Side-chain changes in a nanobody designed against a Halorubellus universal stress protein

The target was a universal stress protein from Halorubellus, with the sequence: MPERVLVPFDGSPLSRRALEWTATEFPDSTAVVLYVIDQQHDETASEGWGDHPGEWEDWLDDREDHARDLFDDARAIADAHGAEIDTAVGIGRVTTEILDAIDTFDVGLVAIGLHGRTRFVEILPGETAGAVMRKSPVPVVIVRNPPAV

The starting binder was a nanobody, numbered sequentially along its chain: DVQLVESGGGLVQAGGSLRVSCAASGRTSGILLMGWFRQAPGKEREFVAAINGNGSSTYYADSVKGRFTISRDSAKNTVYLQMNSLKPEDTAVYYCAAIALRSSGGRILGDLADYWGQGTQVTVSS

Co-folded model of the target and the binder:
């Protein structure tokens, strides 16, 4: 049984379900809830790291506030299941930061939603889940919506 | 805590090059992002460039893209800013900054903290 389970978390329904699943299936494990700040895919931060005074600081403050809100949600989920969590923030490309976190936090398993907030086909993995599935050095559990009845 | 020390500032002619360095010490394992800001006389501080903790992502202000290069030496916890094709408009105090996770009792906390150096003067003469 893993001591630590990595749960990439962006507040999407499937990321929330992945945390619930982890808390239920590994009650003695610590869930490492990882939020990745990705400037290159952030709608408020396109070329705006650049030339406007204060824009970087405002952007970073907004991302810190968003991270706090996400971690409050994650803590509420964990408390409801009596589970332990740690929270972590990465800055960079989402897939790269997830894979780096596996080593950094000595994680034994990754629980990740099939897709995030954007998807083309509901049954196919999103870009992040697909890349983690192919590249992870540890087992990956992919959490999806249950099939329609 | 993280301490940041800049070095390498100075006077250079327009069109010239200069490299500034920022050495980090203390709790460096929690650093997520390091970078450079600058403040010219009478202006607000502005972003210049940043690099994330593992070096996989770099970010640049539009005004310096193609002229400045940020890099890091993870073994020395040091970040460099190579400034080429310098213009008088680049004259400023250059501050190193870092974003790091706040840590208490060995646990990872979700709080972020900003750390700043004292700054190093870069002067570009026309």
């Amino acid at each position: 049984m893993p001591e630590r389970v990595l749960v990439p978390f962006d507040g999407s329904p499937l990321s929330r379900r992945a945390l619930e699943w982890t808390a239920t299936e590994f009650p003695d494990s610590t869930a490492v809830v990882l939020y990745v700040i990705d400037q290159q895919h952030d709608e408020t931060a396109s070329e705006g790291w650049g030339d406007h005074p204060g824009e970087w600081e405002d952007w970073l403050d907004d991302r810190e506030d968003h991270a706090r809100d996400l971690f409050d949600d994650a803590r509420a989920i964990a408390d409801a299941h009596g589970a332990e969590i740690d929270t972590a923030v990465g800055i960079g490309r989402v897939t790269t930061e997830i894979l780096d976190a596996i080593d950094t936090f000595d994680v034994g398993l990754v629980a990740i939603g099939l897709h995030g907030r954007t998807r083309f086909v509901e049954i196919l993995p999103g870009e992040t889940a697909g890349a983690v599935m192919r590249k992870s050095p540890v087992p990956v559990v992919i959490v999806r919506n249950p099939p329609a009845v | 805590d993280v301490q940041l020390v800049e070095s390498g500032g100075g006077l250079v002619q327009a069109g010239g090059s200069l490299r500034v360095s920022c050495a980090a010490s203390g709790r460096t394992s929690g650093i997520l992002l390091m970078g450079w800001f600058r403040q010219a006389p009478g202006k607000e501080r502005e972003f210049v460039a940043a690099i994330n903790g593992n070096g996989s992502s770099t970010y640049y202000a539009d005004s310096v893209k193609g002229r400045f290069t940020i890099s890091r030496d993870s073994a020395k916890n040091t970040v460099y800013l190579q400034m080429n094709s310098l213009k008088p408009e680049d004259t400023a105090v250059y501050y190193c900054a870092a974003i790091a996770l706040r840590s208490s009792g060995g646990r990872i906390l979700g709080d972020l903290a900003d750390y700043w150096g004292q700054g190093t003067q870069v002067t570009v003469s026309s």

All structures and effects on binding described here were computed predictions, and none was measured.

The L32H variant was predicted to destabilize binding, and the starting design remained the running best. L32, in the binder's CDR1 loop, had rested against V89 and I91, hydrophobic residues on a target strand. With histidine there, no reliable arrangement of the complex emerged. The polar ring was presumably a poorer partner for this surface than leucine.

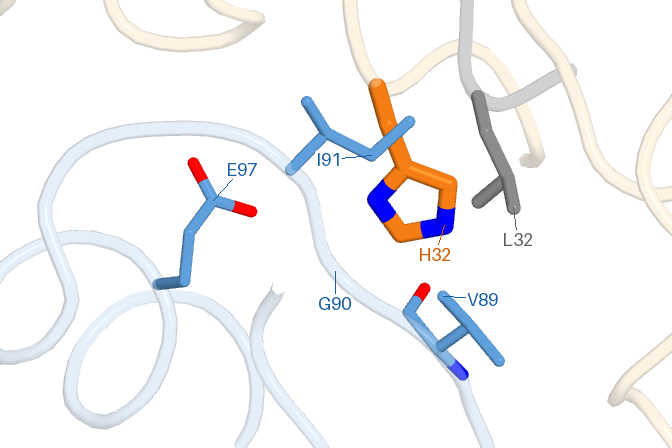
L32H is shown near target V89, G90, I91 and E97, with the old side chain gray, the new one orange and target residues blue. Here and below, any dashes link polar atoms that lie close in one sampled model; the text goes by what most predictions agree on, which may be fewer bonds.

The change L109D was made in CDR3, and the predicted outcome was an improvement. The leucine had only grazed target T87, whereas the aspartate formed a salt bridge with target R75. The binder shifted, so that its L112 met target L60 and made a backbone hydrogen bond to target E64, although its D111 also approached the like charge of E64. Exchanging a little-used hydrophobic group for a complementary charge plausibly helped, as may the repositioning. L109D was carried forward.

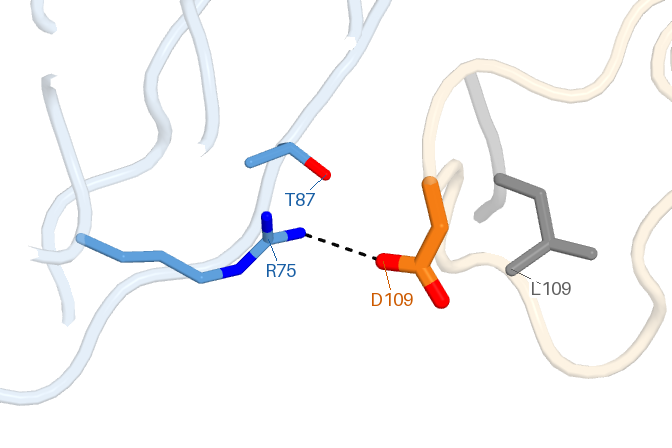
L109D is shown with target R75 and T87, with the old binder laid onto the new pose.

G30L, within CDR1, had a roughly neutral influence on modelled binding and was not kept. Neither residue made lasting contact with the target, yet the binder moved. Its L101 gained packing against target A88 and V89, and its I108 a backbone hydrogen bond with target T87. Binder D111 moved away from target E64, but binder L33 lost target W49 and binder D109 lost its salt bridge. These gains and losses may have cancelled.

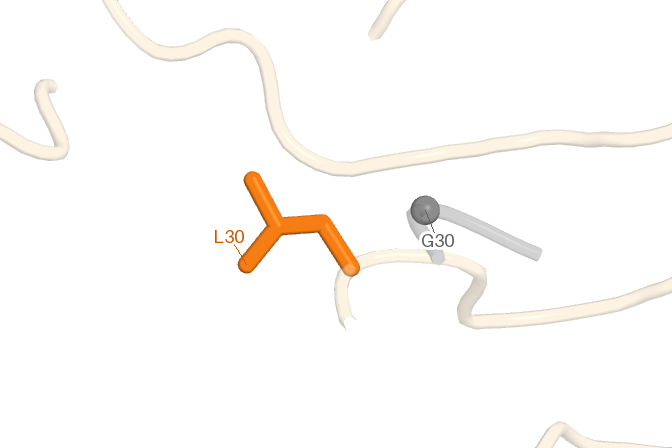
G30L is shown with no target residue close enough to be drawn.

The D114L variant was predicted to bind better than the running best. In CDR3, D114 had lain against target L60 with its charge close to that of target E57, while the leucine packed against W56 of the same helix. The binder's framework also engaged further, with F37 meeting target H52 and P53, and R45 making a backbone hydrogen bond to H52. The likely benefit was relief of charge repulsion together with nonpolar contact on the tryptophan. D114L joined L109D in the running best.

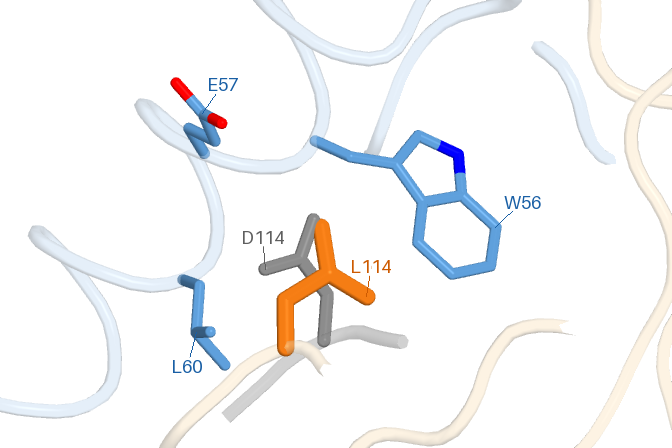
D114L is shown with target W56, E57 and L60.

R107K was computed to be about neutral for affinity, and the arginine was retained. Both side chains placed a positive charge from CDR3 near target R75, so this conservative exchange presumably left the electrostatics much as they were.

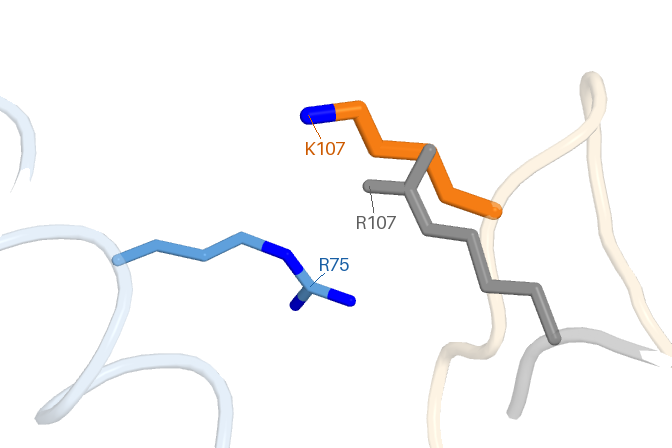
R107K is shown beside target R75, with the old binder laid onto the new pose.

For N52D, the prediction was a strong destabilization of binding, and the change was discarded. N52, in CDR2, had hydrogen bonded to the backbone of target I91 and to target E97, whereas the variant could not be placed on the target with confidence. Aspartate is similar to asparagine in size, but it lacks the amide hydrogen bond donor and would bring a negative charge up to E97. Either difference could account for the loss.

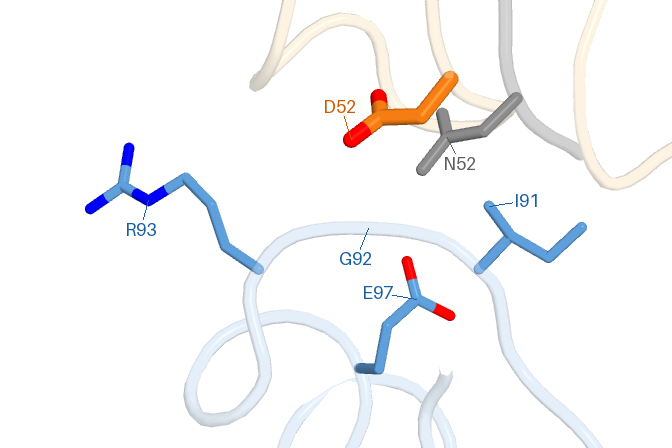
N52D is shown with target I91, G92, R93 and E97.

When L114W was introduced, the computed outcome was a decline, so leucine stayed. The tryptophan reached target L60 as well as W56, but binder L33 lost W56 and binder F37 lost target H52 and P53. Binder E44 met P53 instead, and binder E46 came near the like charge of target D51. The larger ring appeared to gain its own contact at the expense of the surrounding fit.

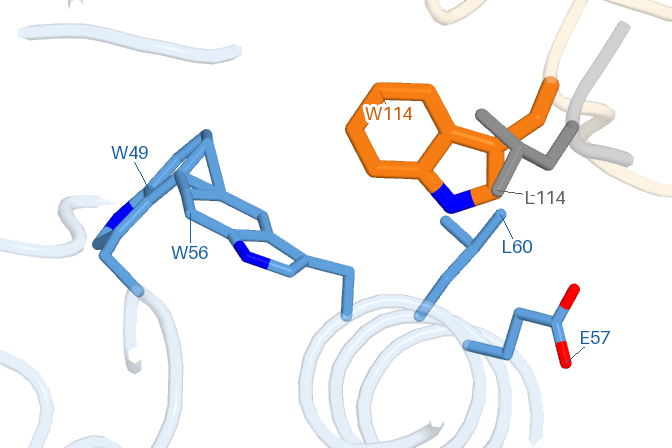
L114W is shown with target W49, W56, E57 and L60.

D109S+L112Q, within CDR3, strongly disfavored predicted binding and was not adopted. In the running best, D109 by now only brushed target R68, R75 and T87, and serine kept just a marginal contact with T87. Binder L112 had packed against target L60 and E64, with a backbone hydrogen bond to the latter, while glutamine retained only the packing on E64. The binder shifted, its F47 leaving target W56 and its I108 losing a backbone hydrogen bond to T87. Loss of hydrophobic contact with L60 was a plausible cause, but the effects of the two changes could not be separated.

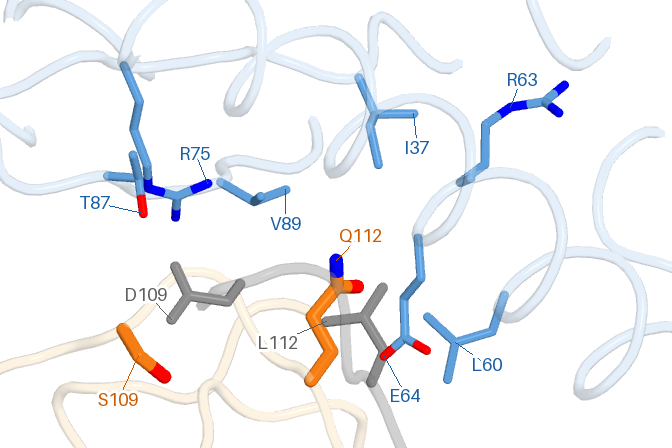
D109S+L112Q is shown with target I37, L60, R63, E64, R75, T87 and V89.

The I99L variant was modelled as a far worse binder than the running best and was set aside. I99, in CDR3, had touched both W56 and L60 of the target, whereas leucine touched only L60. The binder moved, and its F37 and R45 lost their contacts in the target's H52 and P53 region. Because the two side chains are similarly hydrophobic isomers, the result suggested that shape mattered, with isoleucine's branch near the backbone better suited to this helix.

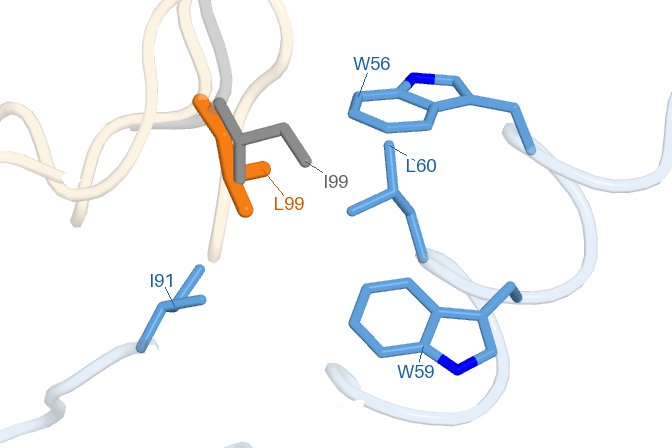
I99L is shown with target W56, W59, L60 and I91.

Y59I was predicted to reduce affinity and was not kept. The CDR2 tyrosine had spanned target Q39 and W49, but isoleucine reached only W49, and binder N54 lost its packing against target D100. New contacts, including a hydrogen bond from binder S57 to Q39, apparently did not compensate. The longer aromatic side chain probably covered these target loops more effectively.

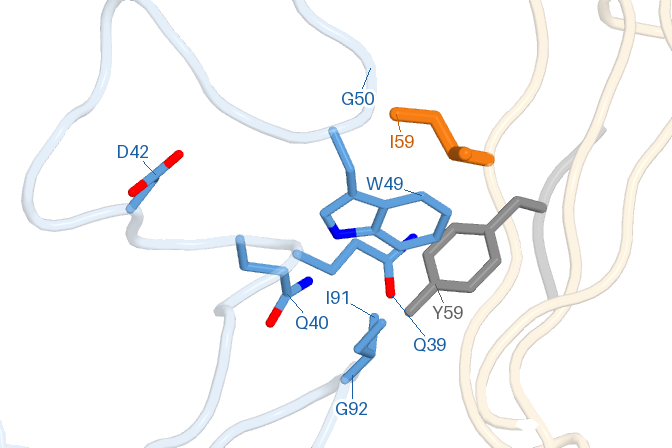
Y59I is shown with target residues including Q39, Q40 and W49.

The computed verdict on L33T was strongly destabilizing for binding, and the running best was unchanged. L33, in CDR1, had nestled among target W49, W56 and I91, where a loop, a helix and a strand come together. The variant yielded no dependable model of the complex. Threonine, being shorter and polar, was probably unable to fill this hydrophobic site.

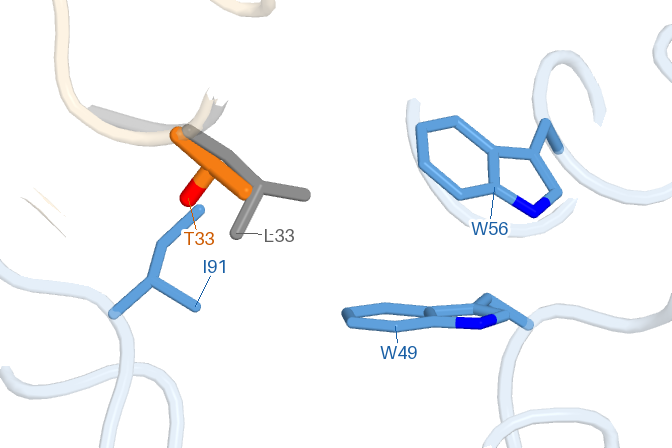
L33T is shown with target W49, W56 and I91, with the variant laid onto the earlier design's pose.

The changes L32E+Y59W were made together, and predicted binding declined sharply, so neither was retained. Glutamate at binder position 32 kept contact with target I91, but lost V89 and lay near the negative charge of target E97. Tryptophan at binder position 59 kept target Q39 but lost W49. Binder F37 and R45 also disengaged from target H52. Each change gave up a hydrophobic contact, and either or both could have been responsible.

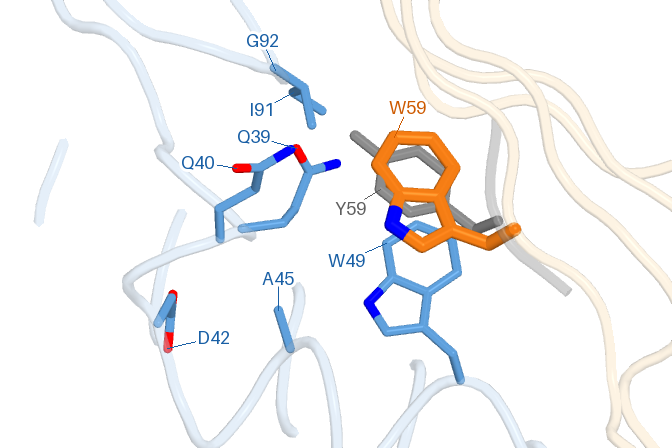
Y59W is shown with target residues including Q39, Q40, W49 and I91.

S56D, within CDR2, was predicted to disfavor binding strongly and was rejected. The serine had made only glancing contact with target T96 and E97. Aspartate packed against T96 and made a backbone hydrogen bond to target R93, but it also set a carboxylate beside E97. Repulsion seemed to outweigh the added contacts, in keeping with the result for N52D near the same glutamate.

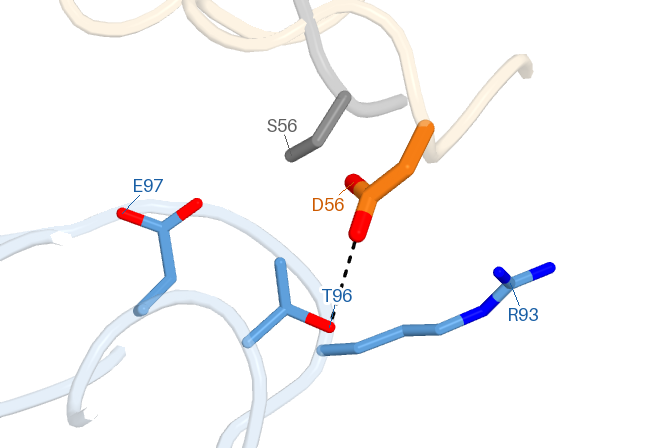
S56D is shown with target R93, T96 and E97.

The I99F variant was expected from its model to bind worse than the running best, and isoleucine stayed. Phenylalanine kept target L60 and reached target I91, but lost W56. Binder F37 and R45 parted from target H52, and binder F47 lost its backbone hydrogen bond with target D51. Both replacements of I99 thus sacrificed W56 and disturbed the framework contacts, suggesting that hydrophobicity alone was insufficient here.

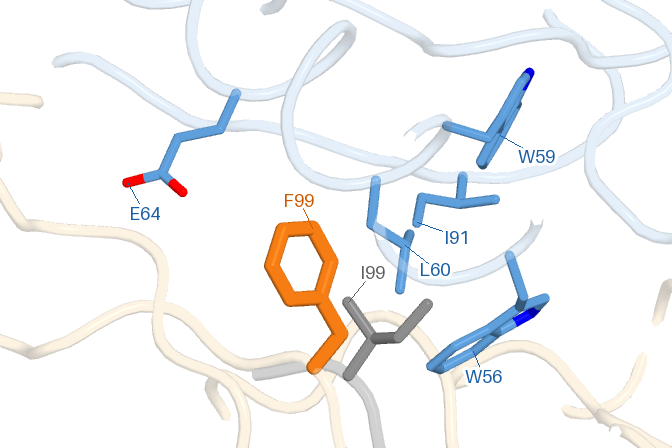
I99F is shown with target W56, W59, L60, E64 and I91.

G53S+G106S was computed to enhance affinity, and both changes entered the running best. Neither serine, in CDR2 and CDR3 respectively, touched the target consistently, and G106 had only skimmed target T87. Elsewhere, binder S56 gained packing on target T96 and binder I99 on target I91, while binder Y59 exchanged target Q39 for Q40 and binder F37 lost target H52. These contacts did not clearly explain the gain. Replacing glycine may have restrained the loops, but neither change was tested alone.

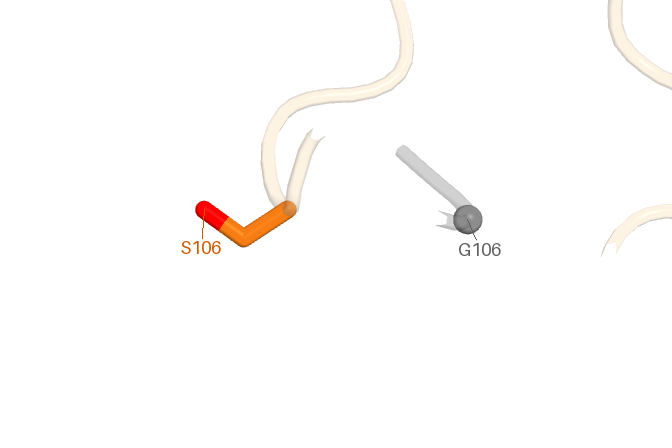
G106S is shown with the old binder laid onto the new pose and no target residue close enough to be drawn.

For L32D, the modelled effect was a large destabilization of binding, and leucine was retained. Aspartate stayed against target I91 but lost V89. The binder shifted, its N54 losing the hydrogen bond to target E97 and the packing on D100, and its S56 leaving target T96. A short, charged side chain probably suited the hydrophobic strand poorly, with consequences that spread into CDR2.

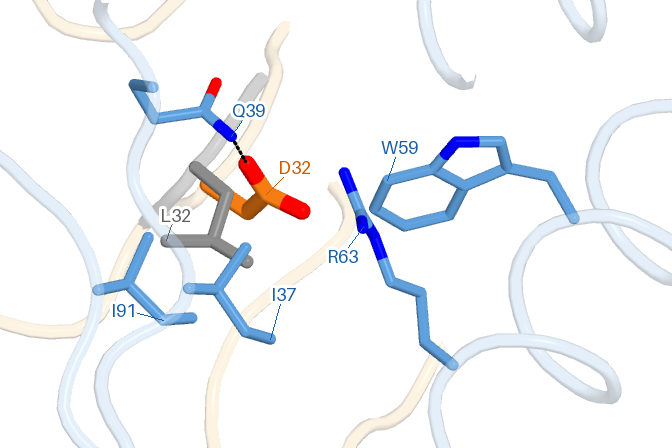
L32D is shown with target I37, Q39, W59, R63 and I91, with the old binder laid onto the new pose.

The change L32R was made, and the predicted outcome was a steep decline, leaving the running best in place. Arginine packed against target I91 and hydrogen bonded to the backbone of target V89, but no longer packed on that residue. Binder Y59 lost target Q40, and binder I99 lost I91. Since histidine and charges of either sign had all fared poorly, the simplest inference was that this position needed nonpolar contact with the strand.

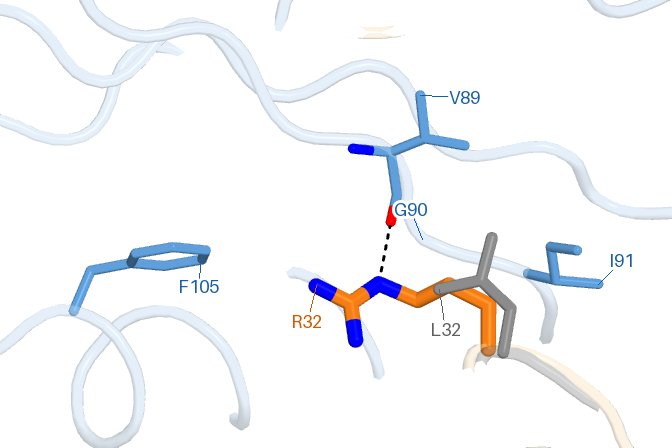
L32R is shown with target V89, G90, I91 and F105.

The best design overall carried G53S+G106S+L109D+D114L. It was predicted to bind far better than the starting design, and its interface was modelled with confidence.

Its sequence was: DVQLVESGGGLVQAGGSLRVSCAASGRTSGILLMGWFRQAPGKEREFVAAINSNGSSTYYADSVKGRFTISRDSAKNTVYLQMNSLKPEDTAVYYCAAIALRSSGSRIDGDLALYWGQGTQVTVSS

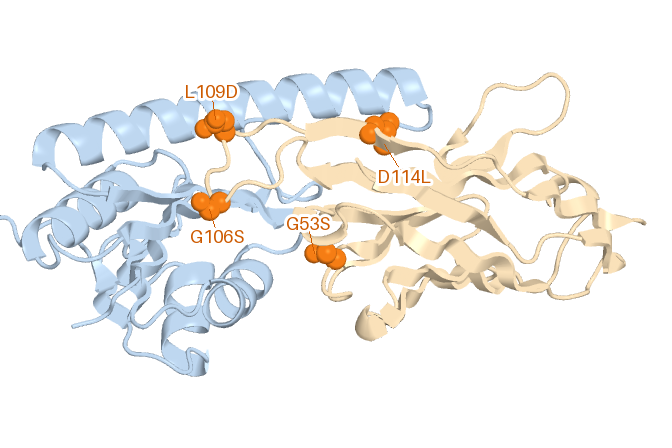
The final complex is shown with the target pale blue, the binder pale orange and the side chains that differ from the start as orange spheres.

Taken together, the predictions favored a binder that closely fitted the hydrophobic surface formed by target W49, W56, L60, V89 and I91. Among the residues tried, this meant leucine at binder positions 32 and 33, isoleucine at 99 and tyrosine at 59. Binder L112 also covered L60, although its contribution was never isolated. Leucine was preferred to aspartate or tryptophan at binder position 114, where it finally rested against target E57. The binder's framework residues F37, R45 and F47 extended the interface over target D51, H52, P53 and W56, and several poorer variants loosened these contacts.

Around that core, the predictions favored uncharged polar residues in CDR2, with binder N52 and N54 hydrogen bonding to target E97 and binder S56 lying against target T96. Serines at binder positions 53 and 106 were favored as a pair. Aspartate was preferred to leucine at binder position 109, near target R75, although that salt bridge did not persist; the final salt bridges joined binder R102 to target E64 and binder D111 to target R68. The changes to avoid, according to the predictions, were polar or charged residues at binder positions 32 and 33, negative charge near target E97, and changes of shape or bulk that disturbed the packing around target W56.